The target was a helix-turn-helix transcriptional regulator from Actinomycetota.

Target sequence: MTENINKTADFFKALSDPTRIKILKLLLSGKNLCVGMIALQLNITQSAVSQQLKILKATGMVEGTKAGFNMHYRVKEDVFKKYGINISKIL

Starting binder sequence: HKKEEKIEELKEEVNIFKEFFEFFLKFAKEYHDGNSEEFREVFKELVKTFLEVFKELLKKSKEDEDLKEIRKELKEILKEMKRLAE

Predicted starting complex, target first:
Amino acid sequence: MTENINKTADFFKALSDPTRIKILKLLLSGKNLCVGMIALQLNITQSAVSQQLKILKATGMVEGTKAGFNMHYRVKEDVFKKYGINISKIL
Amino acid sequence: HKKEEKIEELKEEVNIFKEFFEFFLKFAKEYHDGNSEEFREVFKELVKTFLEVFKELLKKSKEDEDLKEIRKELKEILKEMKRLAE
């Protein structure tokens, strides 16, 4: 009970931020993106993107995979489906 | 027209966060079976987090008179969320 409610709280806290939603939307567009490219597209600093991605990773919404010298990120849609959310249809 | 794009972007943002909040409320109802004090505190914290998002969207909607219907909707959402946060 307690662990599940804290995970649910973290999940919805992660969704309640316009910048994080813009990151999710960008990643869902099928682009192969690292921090620098996300920052460029959203016109914010790489530090800001990294902080937001850390939150998204911690909740399981995204995962990073090394591609050369960069980390590339993708959305884990299964995490959203646990809450009944088809994130690719909403975004 | 850049103005039309900004209006549509705000409408989309409002709808997205409305849907997320509705999913949150639906899921909170399912988790309410224990009615614990910890659940109530977590629930209020999340409502306050969503409240801040809708306050920001309302601020954006005041930039243009063409957003009157969105402002009206946001005010109703904020009224209900303030009640839930108590």

Every complex described here was modeled, so structures and binding outcomes alike were predictions rather than measurements.

F20K/D33S, applied to the starting binder, yielded a far looser predicted binder of the target. F20, on the binder's first helix, had rested against target L15, I21, I87 and I90, whereas loop residue D33 had no lasting contact. The mutant could not be placed reliably on the target. Burying a charged lysine among those aliphatic side chains was the likelier cause, although the swaps were not separated.

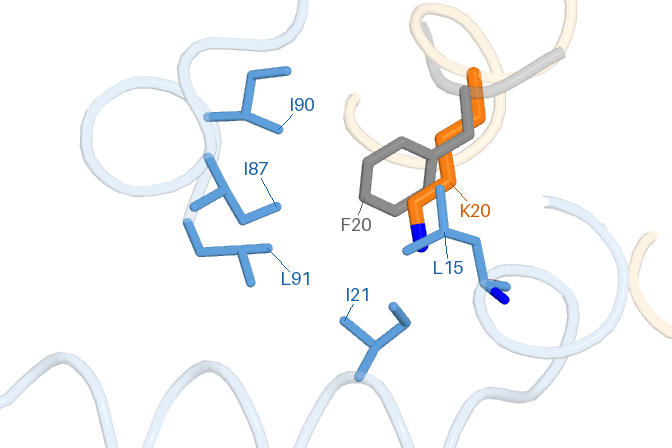
F20K laid onto the earlier design's pose beside target L15, I21, I87, I90 and L91, with the old side chain gray, the new one orange and target residues blue. These views use one predicted model apiece and draw its polar contacts as dashes; the text follows the consensus of the predictions, so the two can differ.

Against the current lead, still the starting design, the E38Y/T49I mutant lost heavily on predicted affinity. On the binder's second helix, E38 had leaned on target T2 and hydrogen-bonded to it, while T49 only grazed target S16. No trustworthy complex emerged. A bulky tyrosine may have been a poor substitute for the carboxylate at T2, but the branched isoleucine could also have contributed.

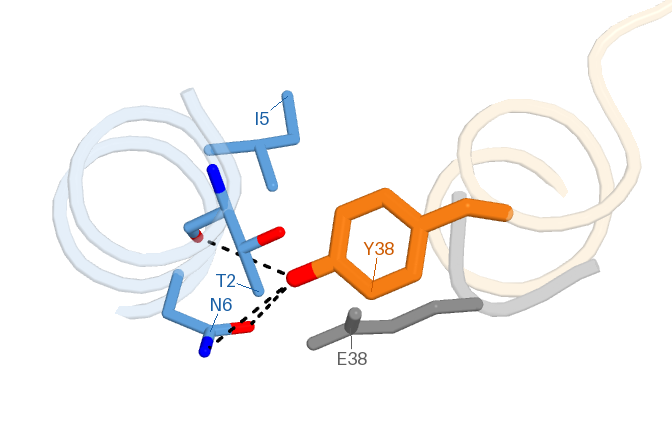
E38Y with target T2, I5 and N6.

The modeled interface after E13F/F17W/E38Y was plausibly much less stable. Binder F17 had lain against target S16, D17, P18 and I21, and binder E13 had just reached P18. The mutant's position on the target was uncertain. Tryptophan may have been too large for the space at 17, yet E38Y was present again and might have accounted for the loss alone.

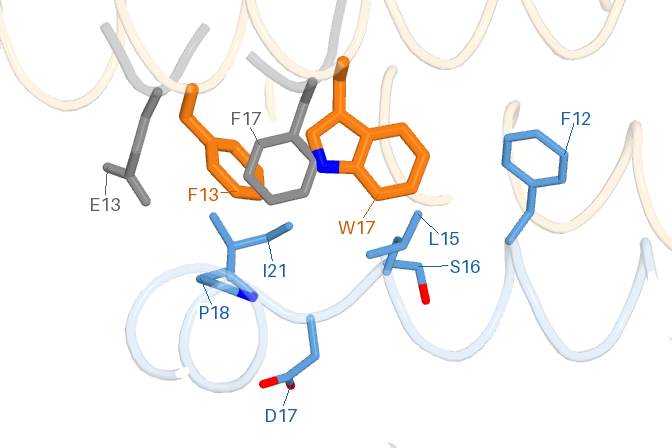
F17W and E13F with target F12, L15, S16, D17, P18 and I21.

F23E/V42I yielded a looser binder in the prediction. Binder F23 had covered target G84, I85 and I90, whereas the glutamate met F12 and I85, and binder E19 and F20 picked up I90 and I85, respectively. On the second helix, V42 had sat against target I5, but isoleucine merely brushed N6 and A9. Either a charge on a nonpolar surface or the weakened hold on I5 could have been responsible.

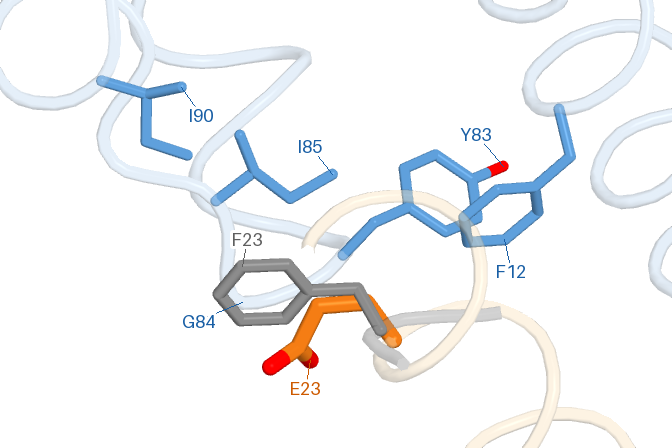
F23E with target F12, Y83, G84, I85 and I90.

The F24W/F27L mutant lost to the current lead on computed affinity by a wide margin. Both of these first-helix phenylalanines had touched target F12, and F27 also reached T8 and Y83. With no dependable model of the new complex, the cause could only be inferred: tryptophan may have crowded F12, or leucine may have failed to replace a flat ring among the target's aromatic residues.

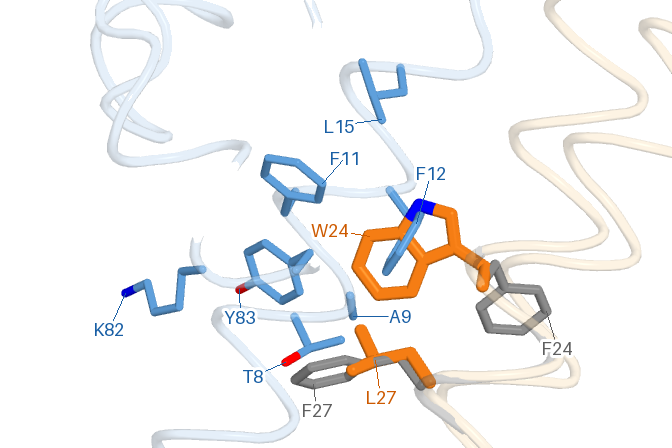
F27L and F24W laid onto the earlier design's pose beside target T8, A9, F11, F12, L15, K82 and Y83.

After F23L/F24L, the predicted interface was plausibly more stable. Binder L23 kept target I85 but gave up G84 and I90, with binder E19 now lying against I90, and L24 retained the contact with target F12. Leucine preserved the hydrophobic character of both positions with less bulk, which may have let the helix settle more comfortably. Neither swap could be credited alone, and both were carried forward in the new lead.

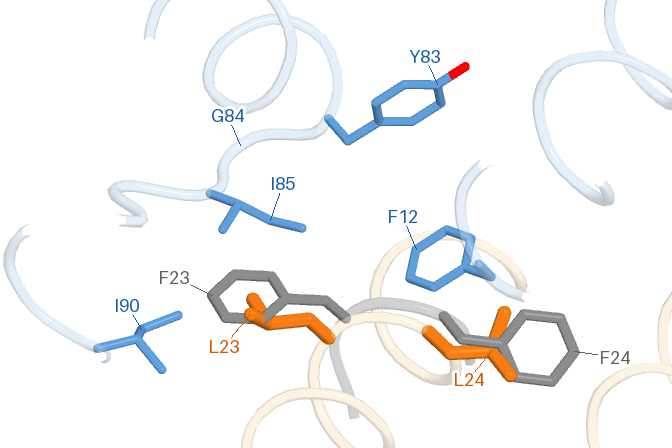
F23L and F24L with target F12, Y83, G84, I85 and I90.

E19D/L23Q, applied to this binder, yielded one predicted to be about equivalent to the current lead. The shorter aspartate scarcely reached target I90, while the glutamine kept I85 and added F12 and G84. Elsewhere, binder F20 gained target I85 and binder Y31 lost target I5. These shifts may have offset one another, and position 23 appeared to tolerate a neutral polar side chain. The swaps were not retained.

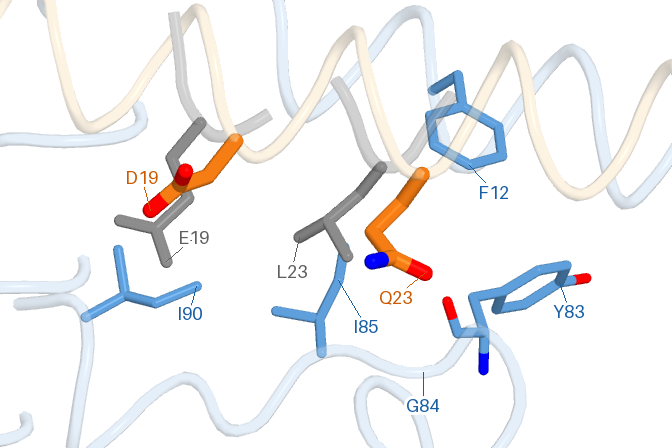
L23Q and E19D with target F12, Y83, G84, I85 and I90.

Against the current lead, E12L/F27Y lost on predicted affinity. Binder E12 had formed a salt bridge with target K25, which leucine could not make and to which it contributed only a glancing touch. Tyrosine at 27 stayed on target F12 and Y83 but no longer met T8. The missing charge pair offered a ready explanation, though the added hydroxyl may also have unsettled the ring.

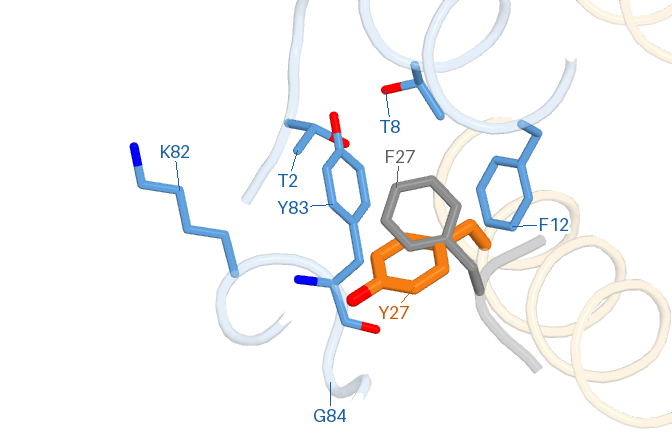
F27Y with target T2, T8, F12, K82, Y83 and G84.

The computed interface after T49S/E52K was plausibly more stable. Serine at 49, like the threonine before it, lightly touched target K13 and S16, and neither glutamate nor lysine at 52 engaged the target consistently. The contacts therefore did not explain the gain. Both second-helix swaps passed into the current lead.

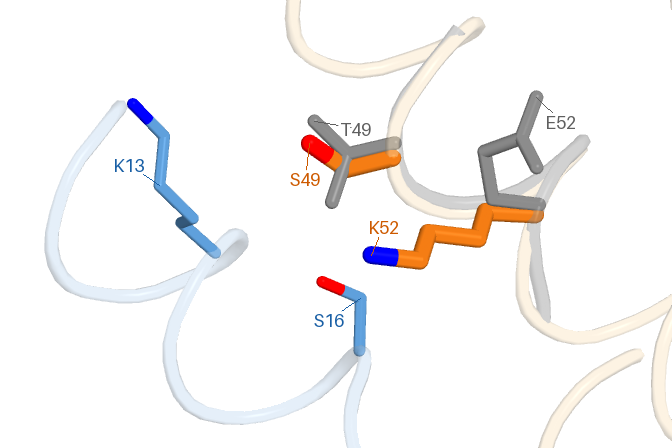
T49S and E52K with target K13 and S16.

I16T/F17Q/S49P yielded a much looser binder in the model. Binder I16 had rested on target L91, but threonine only skimmed L91 and I21. Glutamine at 17 exchanged the ring's broad packing for a hydrogen bond to the backbone of target L15. Proline at 49 kept the faint contacts of serine, while nearby binder L46 lost target F12. The new hydrogen bond apparently could not repay the loss of nonpolar surface, and proline may also have distorted the second helix.

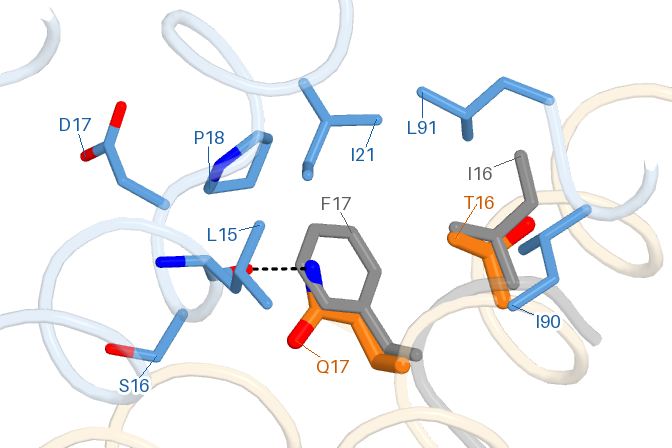
F17Q and I16T with target L15, S16, D17, P18, I21, I90 and L91.

The I16R/F17D mutant fell far behind the current lead on predicted affinity, and no reliable binding arrangement was found. The swaps put charges where hydrophobic side chains had met target L91, P18 and I21. The new aspartate would also have faced the target's own D17, so both desolvation and repulsion were possible costs.

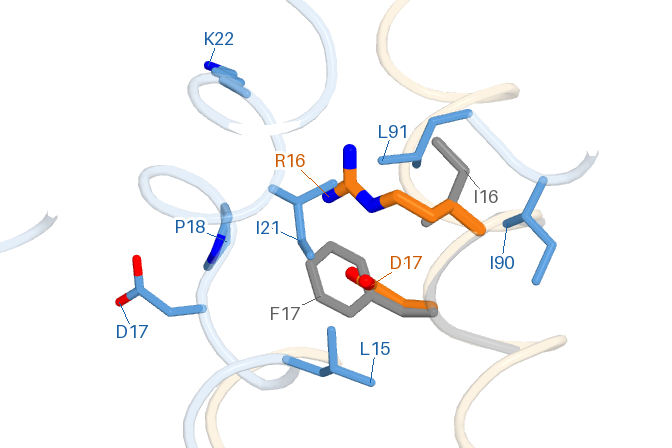
F17D and I16R laid onto the earlier design's pose beside target L15, D17, P18, I21, K22, I90 and L91.

With L23V/V53L, the modeled interface was plausibly less stable. Valine at 23 touched target F12 as well as I85, binder F20 gained I85, and leucine at 53 met target S16 and P18 just as valine had. Similar shifts around position 23 had accompanied the tie with glutamine, so the contacts gave no clear reason for the loss. Valine's weaker helix preference or the added bulk at 53 may have mattered.

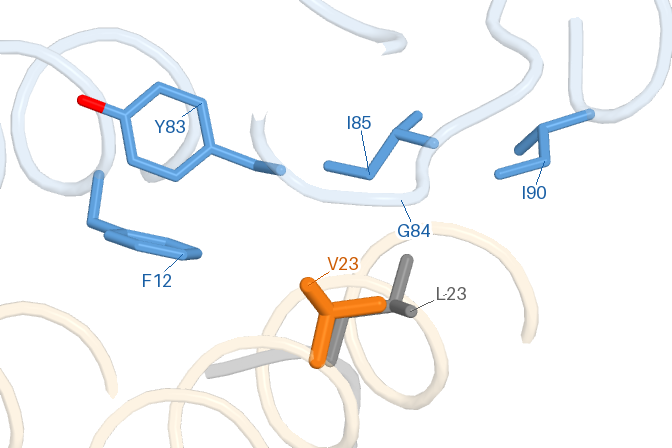
L23V with target F12, Y83, G84, I85 and I90.

F17L/V53G/D64F yielded a binder predicted to be tighter than the current lead. Leucine at 17 kept only target S16, glycine at 53 hardly met S16 and P18, and loop position 64 remained without a regular partner. The gains lay elsewhere on the first helix: binder E9 formed a salt bridge with target K22, I16 reached target I21, and F20 reached target L91. Removing bulk near S16 and P18 may have let that helix sit closer, although no swap was tested alone. All three were carried forward.

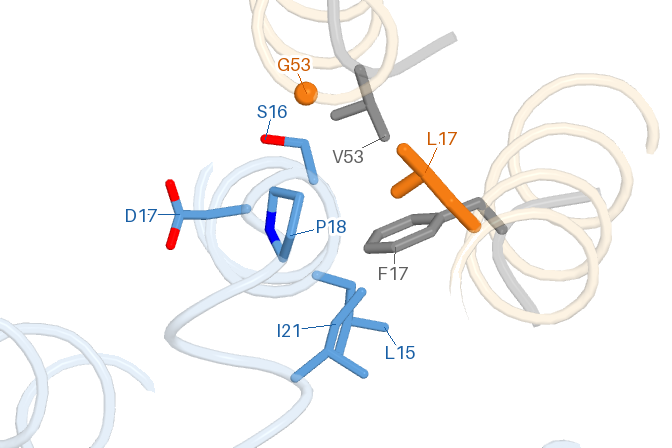
F17L and V53G with target L15, S16, D17, P18 and I21.

Against this lead, L17Y/F27M lost badly on computed affinity. Binder L17 had lain on target S16 and F27 on target T8, F12 and Y83, but the mutant had no convincing placement. Tyrosine may have brought too much bulk and polarity to position 17, while flexible methionine may have been a poor replacement for the ring at 27.

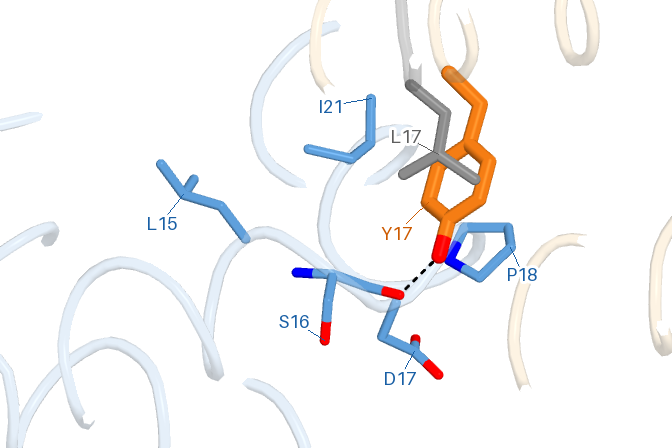
L17Y with target L15, S16, D17, P18 and I21.

The predicted interface after F20I/F39E/E56T was plausibly less stable. Isoleucine at 20 held target L15 and I21 but fell short of I87, I90 and L91. On the second helix, glutamate at 39 made only marginal contact with target I5, which phenylalanine had covered. Threonine at 56 kept target P18 and removed a negative charge near target D17, but any benefit seemed outweighed by the lost hydrophobic packing.

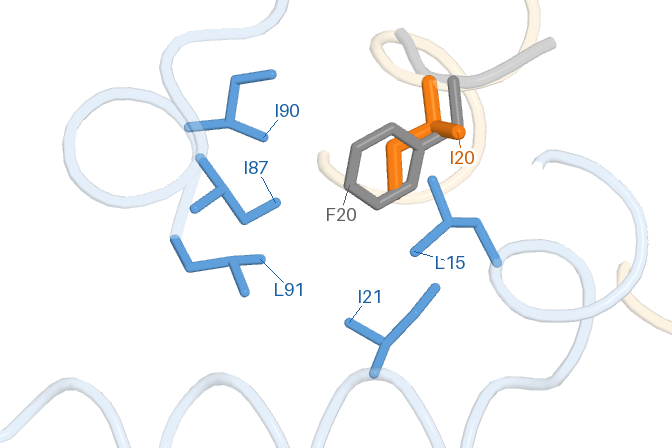
F20I with target L15, I21, I87, I90 and L91.

F20I/F39E, with binder E56 left in place, also yielded a looser predicted binder than the current lead. I20 again missed target I87, I90 and L91, and binder F50 lost target L15, although E39 now lay against target I5. This pair therefore sufficed for a loss without E56T. The shortened reach at 20, common to both mutants, was a likely cause, but a penalty for the charge beside I5 could not be excluded.

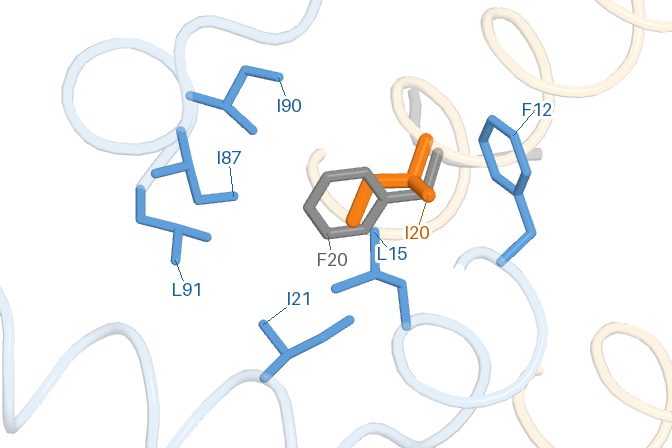
F20I with target F12, L15, I21, I87, I90 and L91.

The best design overall carried F17L/F23L/F24L/T49S/E52K/V53G/D64F. It was predicted to bind far better than the starting design, and its interface was modeled with confidence.

Final binder sequence: HKKEEKIEELKEEVNILKEFFELLLKFAKEYHDGNSEEFREVFKELVKSFLKGFKELLKKSKEFEDLKEIRKELKEILKEMKRLAE

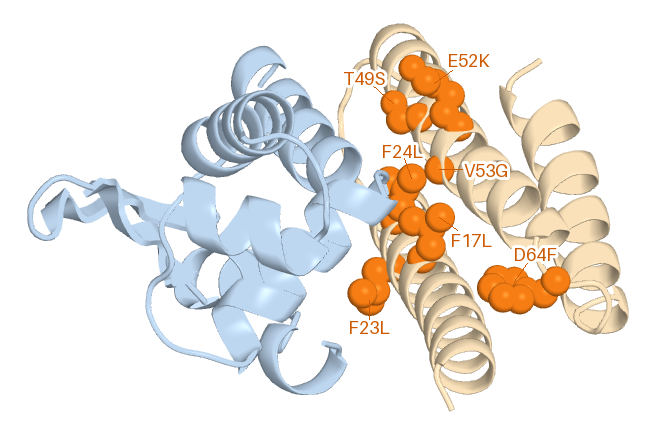
The whole final complex, with the target pale blue, the binder pale orange and the side chains that differ from the start as orange spheres.

Because swaps were always combined, the preferences at single positions remained inferences. The predictions favored a hydrophobic face built around two binder phenylalanines: F20, spanning target L15, I21, I87, I90 and L91, and F27, against target T8, F12 and Y83. Around them, moderate aliphatic side chains suited binder positions 16, 17, 23 and 24, and small ones were accommodated at 49 and 53, near target S16. Binder L46 and F50 further enclosed target F12, while Y31, F39 and V42 covered target I5. At the margins, the favored design used glutamates, with binder E9 and E12 paired with target K22 and K25, and E38 hydrogen-bonded to target T2.

The predictions argued against mutants that put charges at binder positions 16, 17, 20, 23 or 39, tryptophan or tyrosine at 17, tryptophan at 24, tyrosine at 38, or isoleucine or proline at 49. Every mutant that replaced F20 or F27 was also expected to bind less well. What the modeled target favored was a nonpolar surface anchored by those rings, with modest bulk around them and acidic side chains at the rim facing K22 and K25.